Q: The target is a nucleotidyltransferase domain-containing protein from Bacteroidota, with this sequence: MTMQIPDKVKKQIKIHDPEAQVILFGSRARGDYHTDSDWDFLILVSDHLFSKAFKYQLWDELYQLELQYDVVITGLIHAKGEWAKRKITPLYESIAKDGIEA

The starting nanobody, numbered sequentially along its chain, is: QVQLQESGGGLVQTGGSLRLSCKASGRTFSILAMAWSRQAPGKQREFVASISWKGGRPYYSGSVKGRFTVSRDNAKETVYLQMNDLKPEDSAVYYCAAEVIDPVYRVTVDDVYWGRGTQVTVSS

Predicted starting complex, target first:
Amino acid sequence: MTMQIPDKVKKQIKIHDPEAQVILFGSRARGDYHTDSDWDFLILVSDHLFSKAFKYQLWDELYQLELQYDVVITGLIHAKGEWAKRKITPLYESIAKDGIEA
Amino acid sequence: QVQLQESGGGLVQTGGSLRLSCKASGRTFSILAMAWSRQAPGKQREFVASISWKGGRPYYSGSVKGRFTVSRDNAKETVYLQMNDLKPEDSAVYYCAAEVIDPVYRVTVDDVYWGRGTQVTVSS
């Protein structure tokens, strides 16, 4: 039984925030990826847990997965409430159109 | 920390074309996700187009898809918006926006940076 990268990311993130949303986007979500393509995630965490320190703690989890599985992971980490306010920002529409909840 | 300077706005007739430019400085351009938004009088600012920080993949609002093209030139540190087949409803102040991806940790910096805007007016 081999868990896919999105499942592994979701598992590690939810250890720290069981209510987090993990959304795959980019070429991996669209299906037009190459073997070397990045794994791009939007990670929406509970507002009460969000801090700069928490964000980097979650990135450390992603970095360990990068090392273990020899992949490149980009984690865009936001509080749920703050993300809802970013509708006109550069990344919001791309993720809204292409994203897949992990 | 990121400065954005828009140019290229002006008055144009319906059916005409304009090309907007946004010069970015203060951070390495390749780590900036870039977008164009617009705001007409009495309306909320709305998304127009964006272009990703890697690979340069564009995204468009439904109202401009097929008429507008966003692109980036990393060597000039500039993003462009080519606007064709302009309509009076395209009249607005057009704003450039940037989000920074932290190059070490590959996470977003919390701030969004905005330019001052450039006026586009499409006459009947």

A: Every structure and binding effect described here is computed rather than measured.

Q: What does p.Thr108Arg do in the binder's CDR3?

A: The mutant ranks lower than the start. A small hydroxyl side chain becomes long and positive, but neither design settles into a reliable pose, so contacts cannot explain the drop.

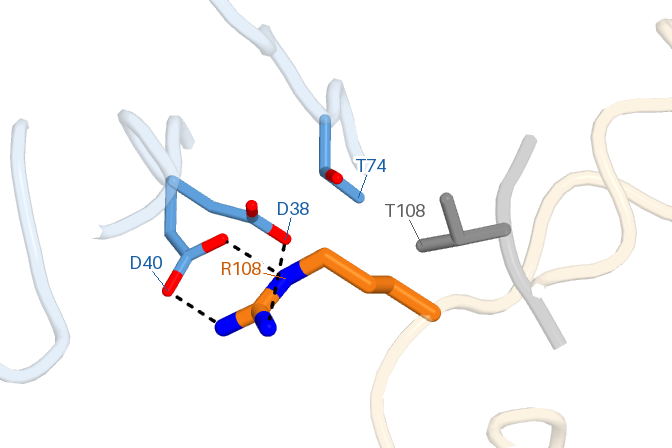
The p.Thr108Arg site with target Asp38, Asp40 and Thr74, the old binder overlaid on the new pose (old side chain gray, new orange, target blue). Each close-up shows one of several predicted models, with close polar atoms joined by dashes; the text follows the consensus of the predictions, so the two can differ.

Q: And next door, p.Val107Ala?

A: It is predicted to be neutral and is not kept. The smaller alanine rests against target Trp59, but the start's uncertain placement leaves nothing to compare that with.

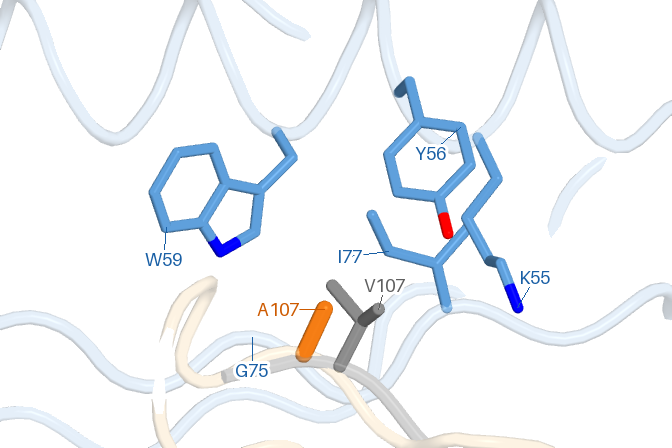
The p.Val107Ala site with target Tyr56 and Trp59.

Q: How does the CDR3 pair p.Tyr105Arg + p.Asp110Glu fare?

A: It is a poorer predicted binder. One mutation trades an aromatic ring for a positive charge and the other lengthens an acid. The pose stays unresolved, and neither can be blamed individually.

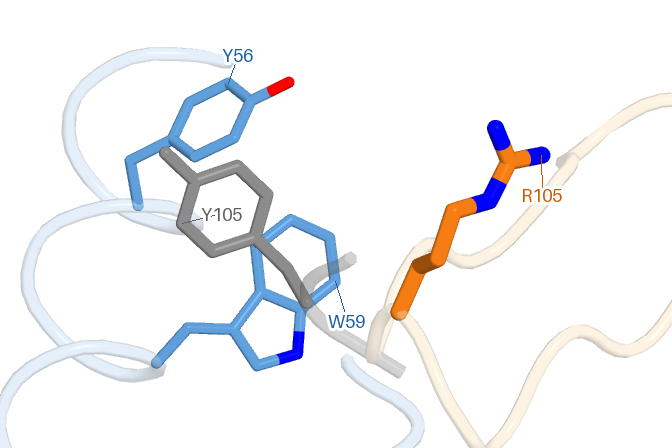
The p.Tyr105Arg site with target Tyr56 and Trp59.

Q: What about p.Arg106Tyr in the same loop?

A: The model makes it less likely to bind. Losing the positive charge may matter, but there is no dependable pose to show a partner for either side chain.

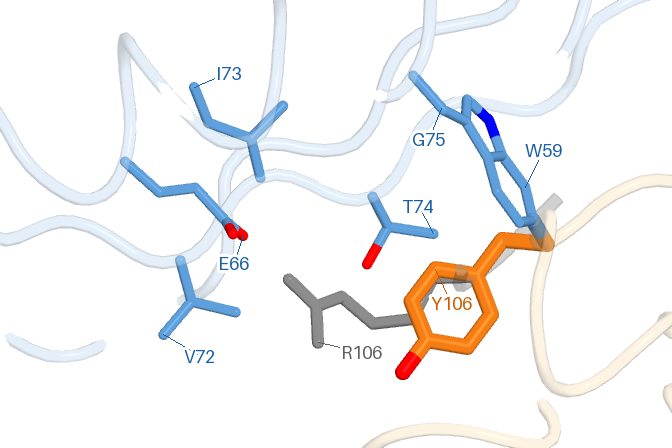
The p.Arg106Tyr site with target Trp59, Glu66 and Thr74.

Q: What happens with p.Arg57Glu, a charge reversal in CDR2?

A: It is predicted to be deleterious. The binder's placement is uncertain with either charge, leaving the cause open.

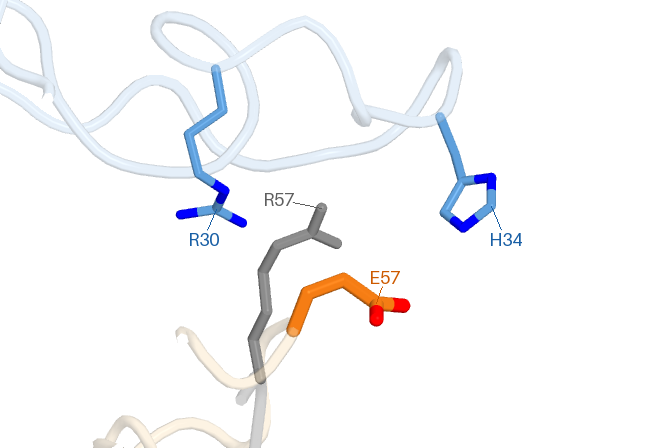
The p.Arg57Glu site with target Arg30 and His34, the old binder overlaid on the new pose.

Q: And p.Glu99Gln in CDR3?

A: This ranks below the start. Glutamine keeps roughly the same shape without the negative charge, which hints that the charge is useful, though no trustworthy contacts back that up.

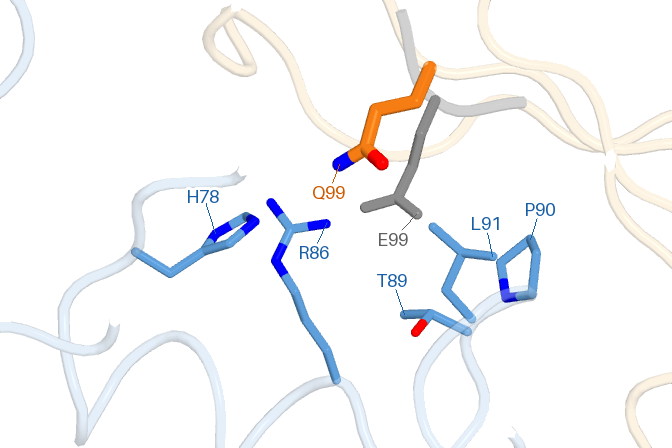
The p.Glu99Gln site with target Arg86, Pro90 and Leu91.

Q: What does p.Tyr105Met do?

A: It gives a poorer predicted binder. A flexible hydrophobic chain replaces the ring, and the model still cannot place the nanobody with confidence.

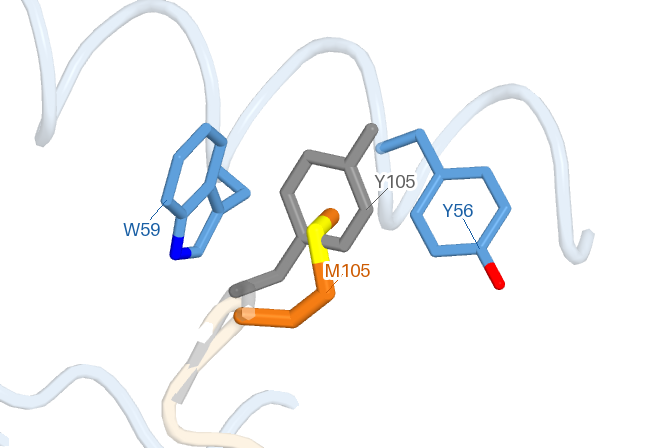
The p.Tyr105Met site with target Tyr56 and Trp59.

Q: How does p.Arg57Gln compare?

A: It ranks lower, again without a settled pose. Both removing and reversing this charge cost something, which suggests that arginine suits the position.

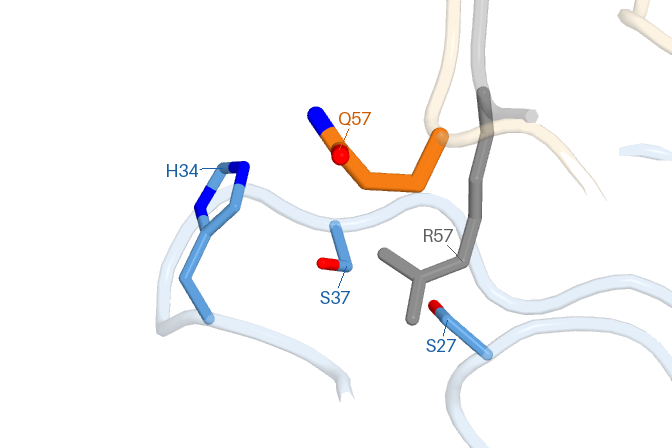
The p.Arg57Gln site with target Ser27, His34 and Ser37, the old binder overlaid on the new pose.

Q: What about p.Ile101Leu in CDR3?

A: It ranks far higher and becomes the best design so far. The binder now has a definable pose, yet Leu101 makes no consistent target contact, so its contacts do not explain the gain. Moving the side chain's branch away from the backbone may let the loop take a more suitable shape.

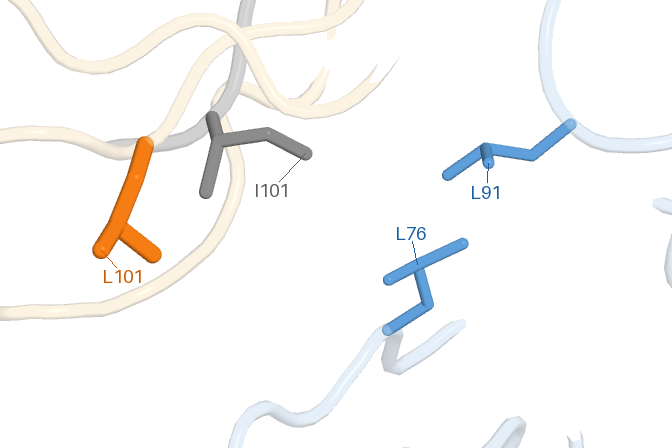
The p.Ile101Leu site with target Leu76 and Leu91.

Q: With Leu101 in place, what does p.Tyr105Gly + p.Val107Ala do?

A: The pair is predicted to be strongly beneficial, and both mutations are carried forward. Binder Tyr105 lies against target Tyr56, whereas glycine has no lasting contact. Ala107 keeps valine's contact with target Trp59 and also meets Tyr56.

Elsewhere, binder Arg106 gains a salt bridge to target Asp60 and contact with Tyr63, and binder Glu99 hydrogen-bonds to the backbone of target Leu91. Binder Leu32 leaves target Thr74, and binder Lys54 loses its salt bridge to target Asp38. Smaller residues may let CDR3 settle against the target helix, but neither mutation is tested alone in this background, so the credit stays with the pair.

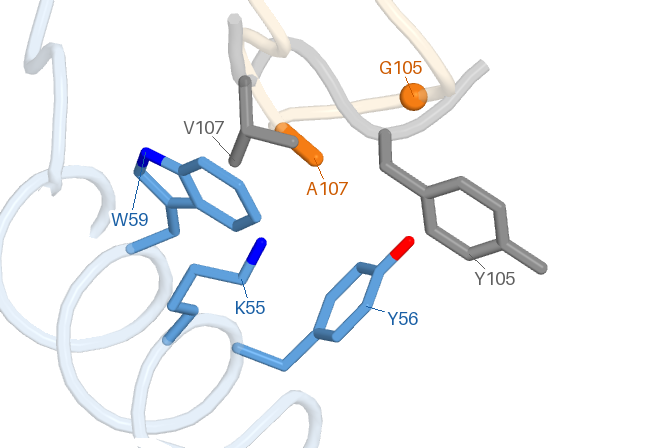
The p.Tyr105Gly + p.Val107Ala sites with target Lys55, Tyr56 and Trp59.

Q: What follows from p.Pro103Arg, also in CDR3?

A: The mutant is a better predicted binder and takes over as the best design so far. Proline has no regular partner, while arginine forms a salt bridge with target Asp38 and a hydrogen bond with Thr74. Its reach and positive charge plausibly suit that acidic spot. Binder Arg57 also gains a salt bridge to target Asp98.

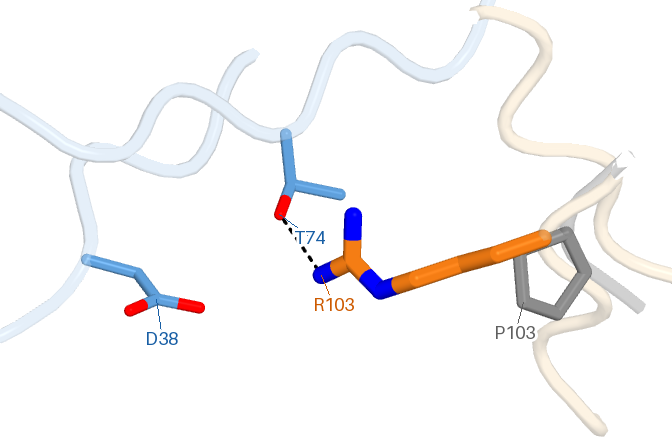
The p.Pro103Arg site with target Asp38 and Thr74.

Q: And p.Thr108Ser?

A: Its rank is essentially unchanged, so threonine stays. Binder Thr108 hydrogen-bonds to target Trp59 and the Gly75 backbone, and sits against Thr74. Serine, a methyl group smaller, only grazes these and Leu76. The looser contacts do not explain why the rank holds.

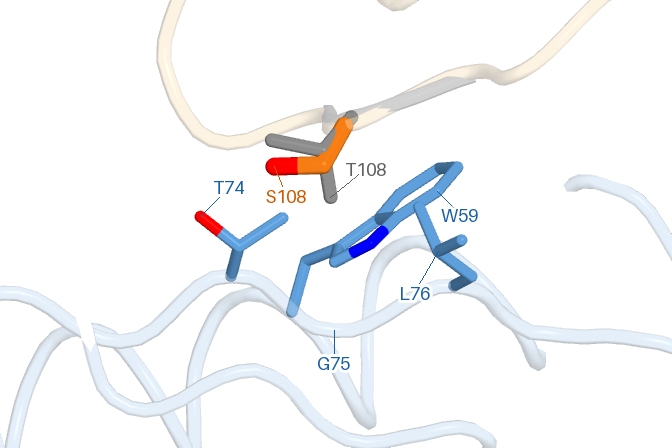
The p.Thr108Ser site with target Trp59, Thr74, Gly75 and Leu76.

Q: What about p.Ala97Ile at the base of CDR3?

A: By the model, it is much less likely to bind. Alanine fits against target Pro90, but the larger isoleucine merely brushes Pro90 and Ile88. Binder Ala33 loses target Leu91, binder Thr108 loses its bond to target Trp59, and binder Arg57 switches from target Asp98 to Asp32. Despite some new contacts, the bulk appears to shift the binder out of position.

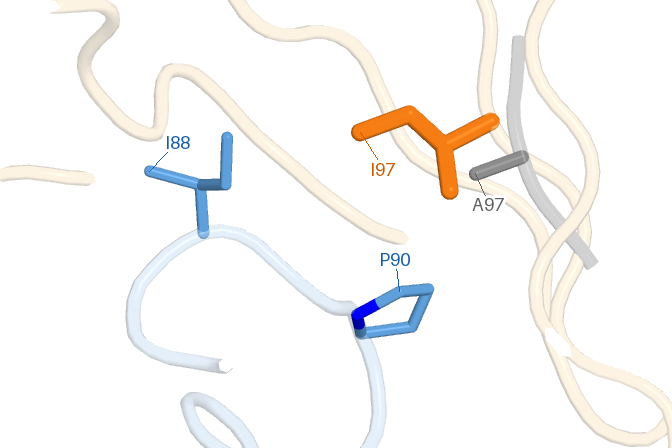
The p.Ala97Ile site with target Ile88 and Pro90.

Q: How does p.Ser50Gln in CDR2 fare?

A: It ranks lower. Serine hardly reaches target Pro90, while glutamine presses against it and hydrogen-bonds to its backbone. However, binder Ala33, Arg57 and Val112 lose contact with target Leu91, Arg30 and Pro90, respectively. The local gain seems to come at the expense of the wider fit.

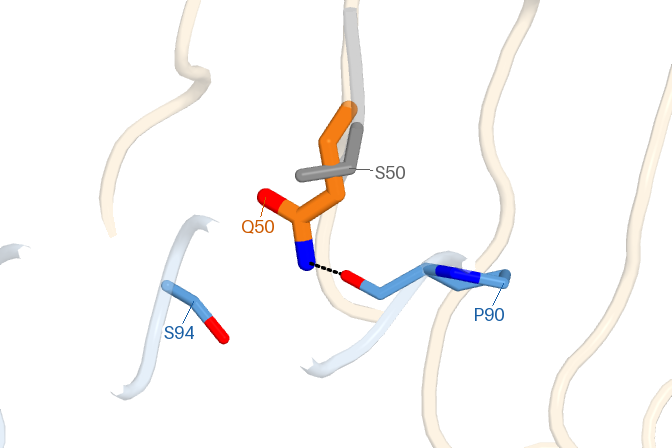
The p.Ser50Gln site with target Pro90 and Ser94.

Q: What does p.Val109Asp do in CDR3?

A: The prediction is neutral, and valine is retained. Aspartate keeps the contact with target Trp59 and adds a salt bridge to Lys55. The cost of drawing charged groups away from water may cancel that benefit.

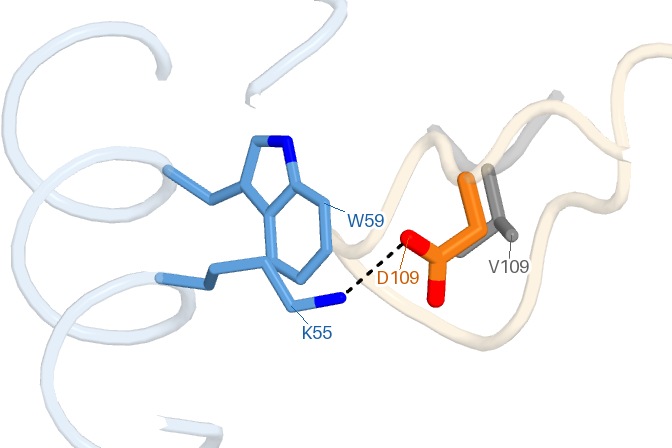
The p.Val109Asp site with target Lys55 and Trp59.

Q: And p.Ala35Tyr in CDR1?

A: It is a far poorer predicted binder. Tyrosine keeps alanine's contact with target Pro90 and adds Thr89, which binder Glu99 now also engages. But binder Ala33, Phe47 and Arg57 part from target Leu91, Glu93 and Arg30, respectively. The ring probably takes up room that the target's loop needs.

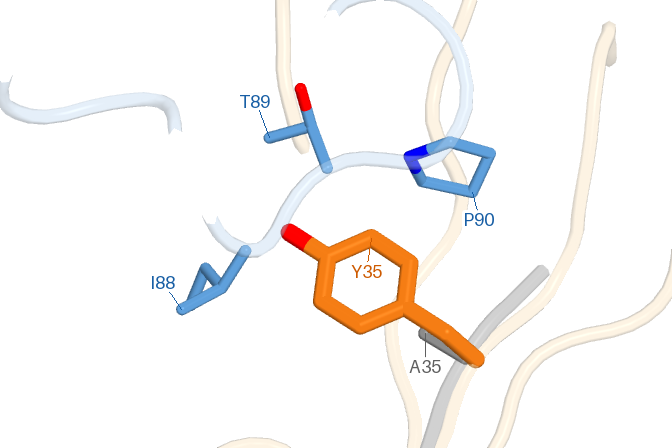
The p.Ala35Tyr site with target Ile88, Thr89 and Pro90, the old binder overlaid on the new pose.

Q: What happens with p.Tyr59Leu in CDR2?

A: It is predicted to be strongly deleterious. The binder's tyrosine lies along target Glu93, Ser94, Lys97 and Asp98, hydrogen-bonding to Asp98. Leucine, shorter and without a hydroxyl, keeps the others but loses Asp98. Binder Leu32 and Ala33 also release target Leu91, and binder Arg57 moves off target Arg30, suggesting that tyrosine steadies this whole side.

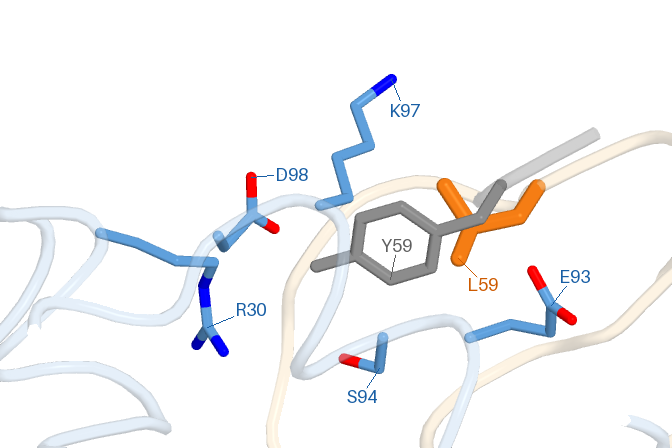
The p.Tyr59Leu site with target Glu93, Ser94, Lys97 and Asp98.

Q: What does p.Thr108Ser + p.Val109Asp give?

A: It ranks about level with the best design so far and is not adopted. As in the single mutants, Ser108 gives up threonine's hydrogen bonds for glancing contacts, while Asp109 stays against target Trp59 and pairs with Lys55. Combining them reveals no hidden benefit.

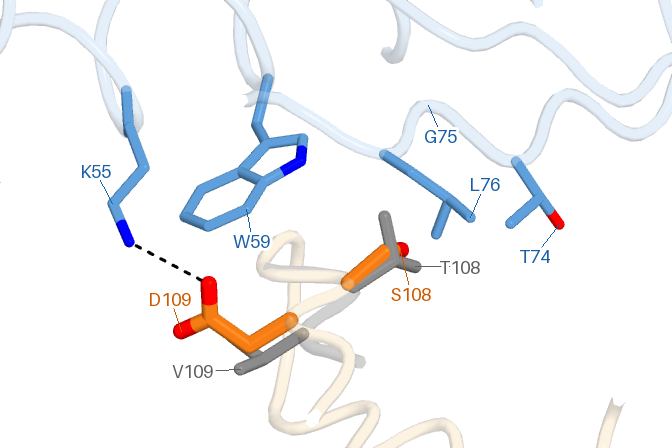
The p.Thr108Ser + p.Val109Asp sites with target Lys55, Trp59 and Thr74.

Q: What about p.Leu32Gly in CDR1?

A: The mutant is less likely to bind, according to the model. Glycine loses leucine's hydrophobic contact with target Leu91. Binder Leu101 moves from target Thr74 to Leu76 and Leu91, perhaps filling the gap, and binder Thr108 loses its hydrogen bonds to target Trp59 and Gly75. Leu32 may therefore help position CDR3.

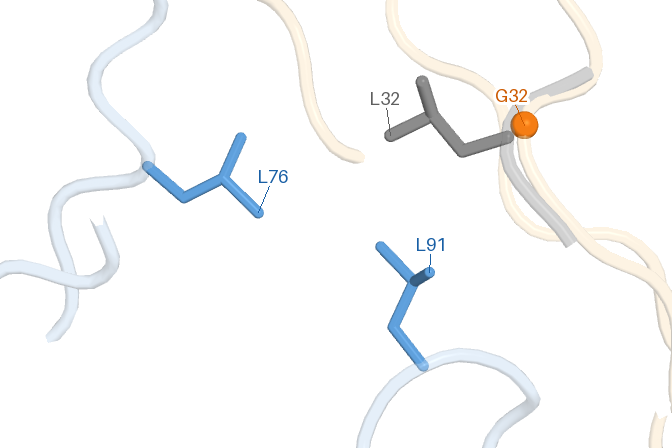
The p.Leu32Gly site with target Leu76 and Leu91.

Q: Which design is best overall?

A: The one carrying p.Ile101Leu + p.Pro103Arg + p.Tyr105Gly + p.Val107Ala, which ranks far above the start and has a confidently predicted interface: QVQLQESGGGLVQTGGSLRLSCKASGRTFSILAMAWSRQAPGKQREFVASISWKGGRPYYSGSVKGRFTVSRDNAKETVYLQMNDLKPEDSAVYYCAAEVLDRVGRATVDDVYWGRGTQVTVSS

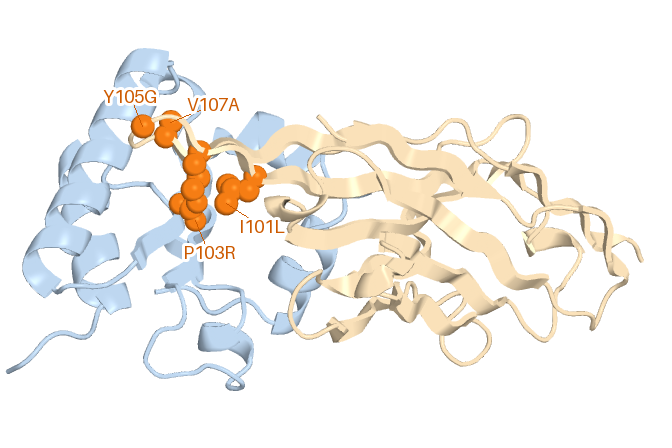
The whole final complex, with the target pale blue, the binder pale orange and the mutated side chains as orange spheres.

Q: What does this target want from a binder?

A: The predictions favor room for the target's Ile88 to Pro90 loop and neighboring Leu91. Small binder residues, Ala33, Ala35 and Ala97, meet Pro90, with Ser50 nearby. Around them, hydrophobic Leu32 covers Leu91, Val112 meets Thr89 and Pro90, and framework Arg45, Phe47 and Trp114 contact Ile88.

Along the target's Glu93 to Asp98 helix, they favor a hydrogen-bonding aromatic, binder Tyr59. At target Tyr56 and Trp59, they favor compact Ala107 together with Gly105, in a loop carrying Leu101. Binder positions 108 and 109 tolerate serine and aspartate without gain.

Complementary charges complete the modelled interface: binder Arg57, Arg103 and Arg106 pair with target Asp98, Asp38 and Asp60, and binder Glu99 and Asp110 with target Arg86. The predictions argue against removing the charges at binder positions 57, 99 and 106, replacing Leu32 with glycine or Tyr59 with leucine, and adding bulk at 35, 50 or 97, where larger side chains disturb contacts elsewhere.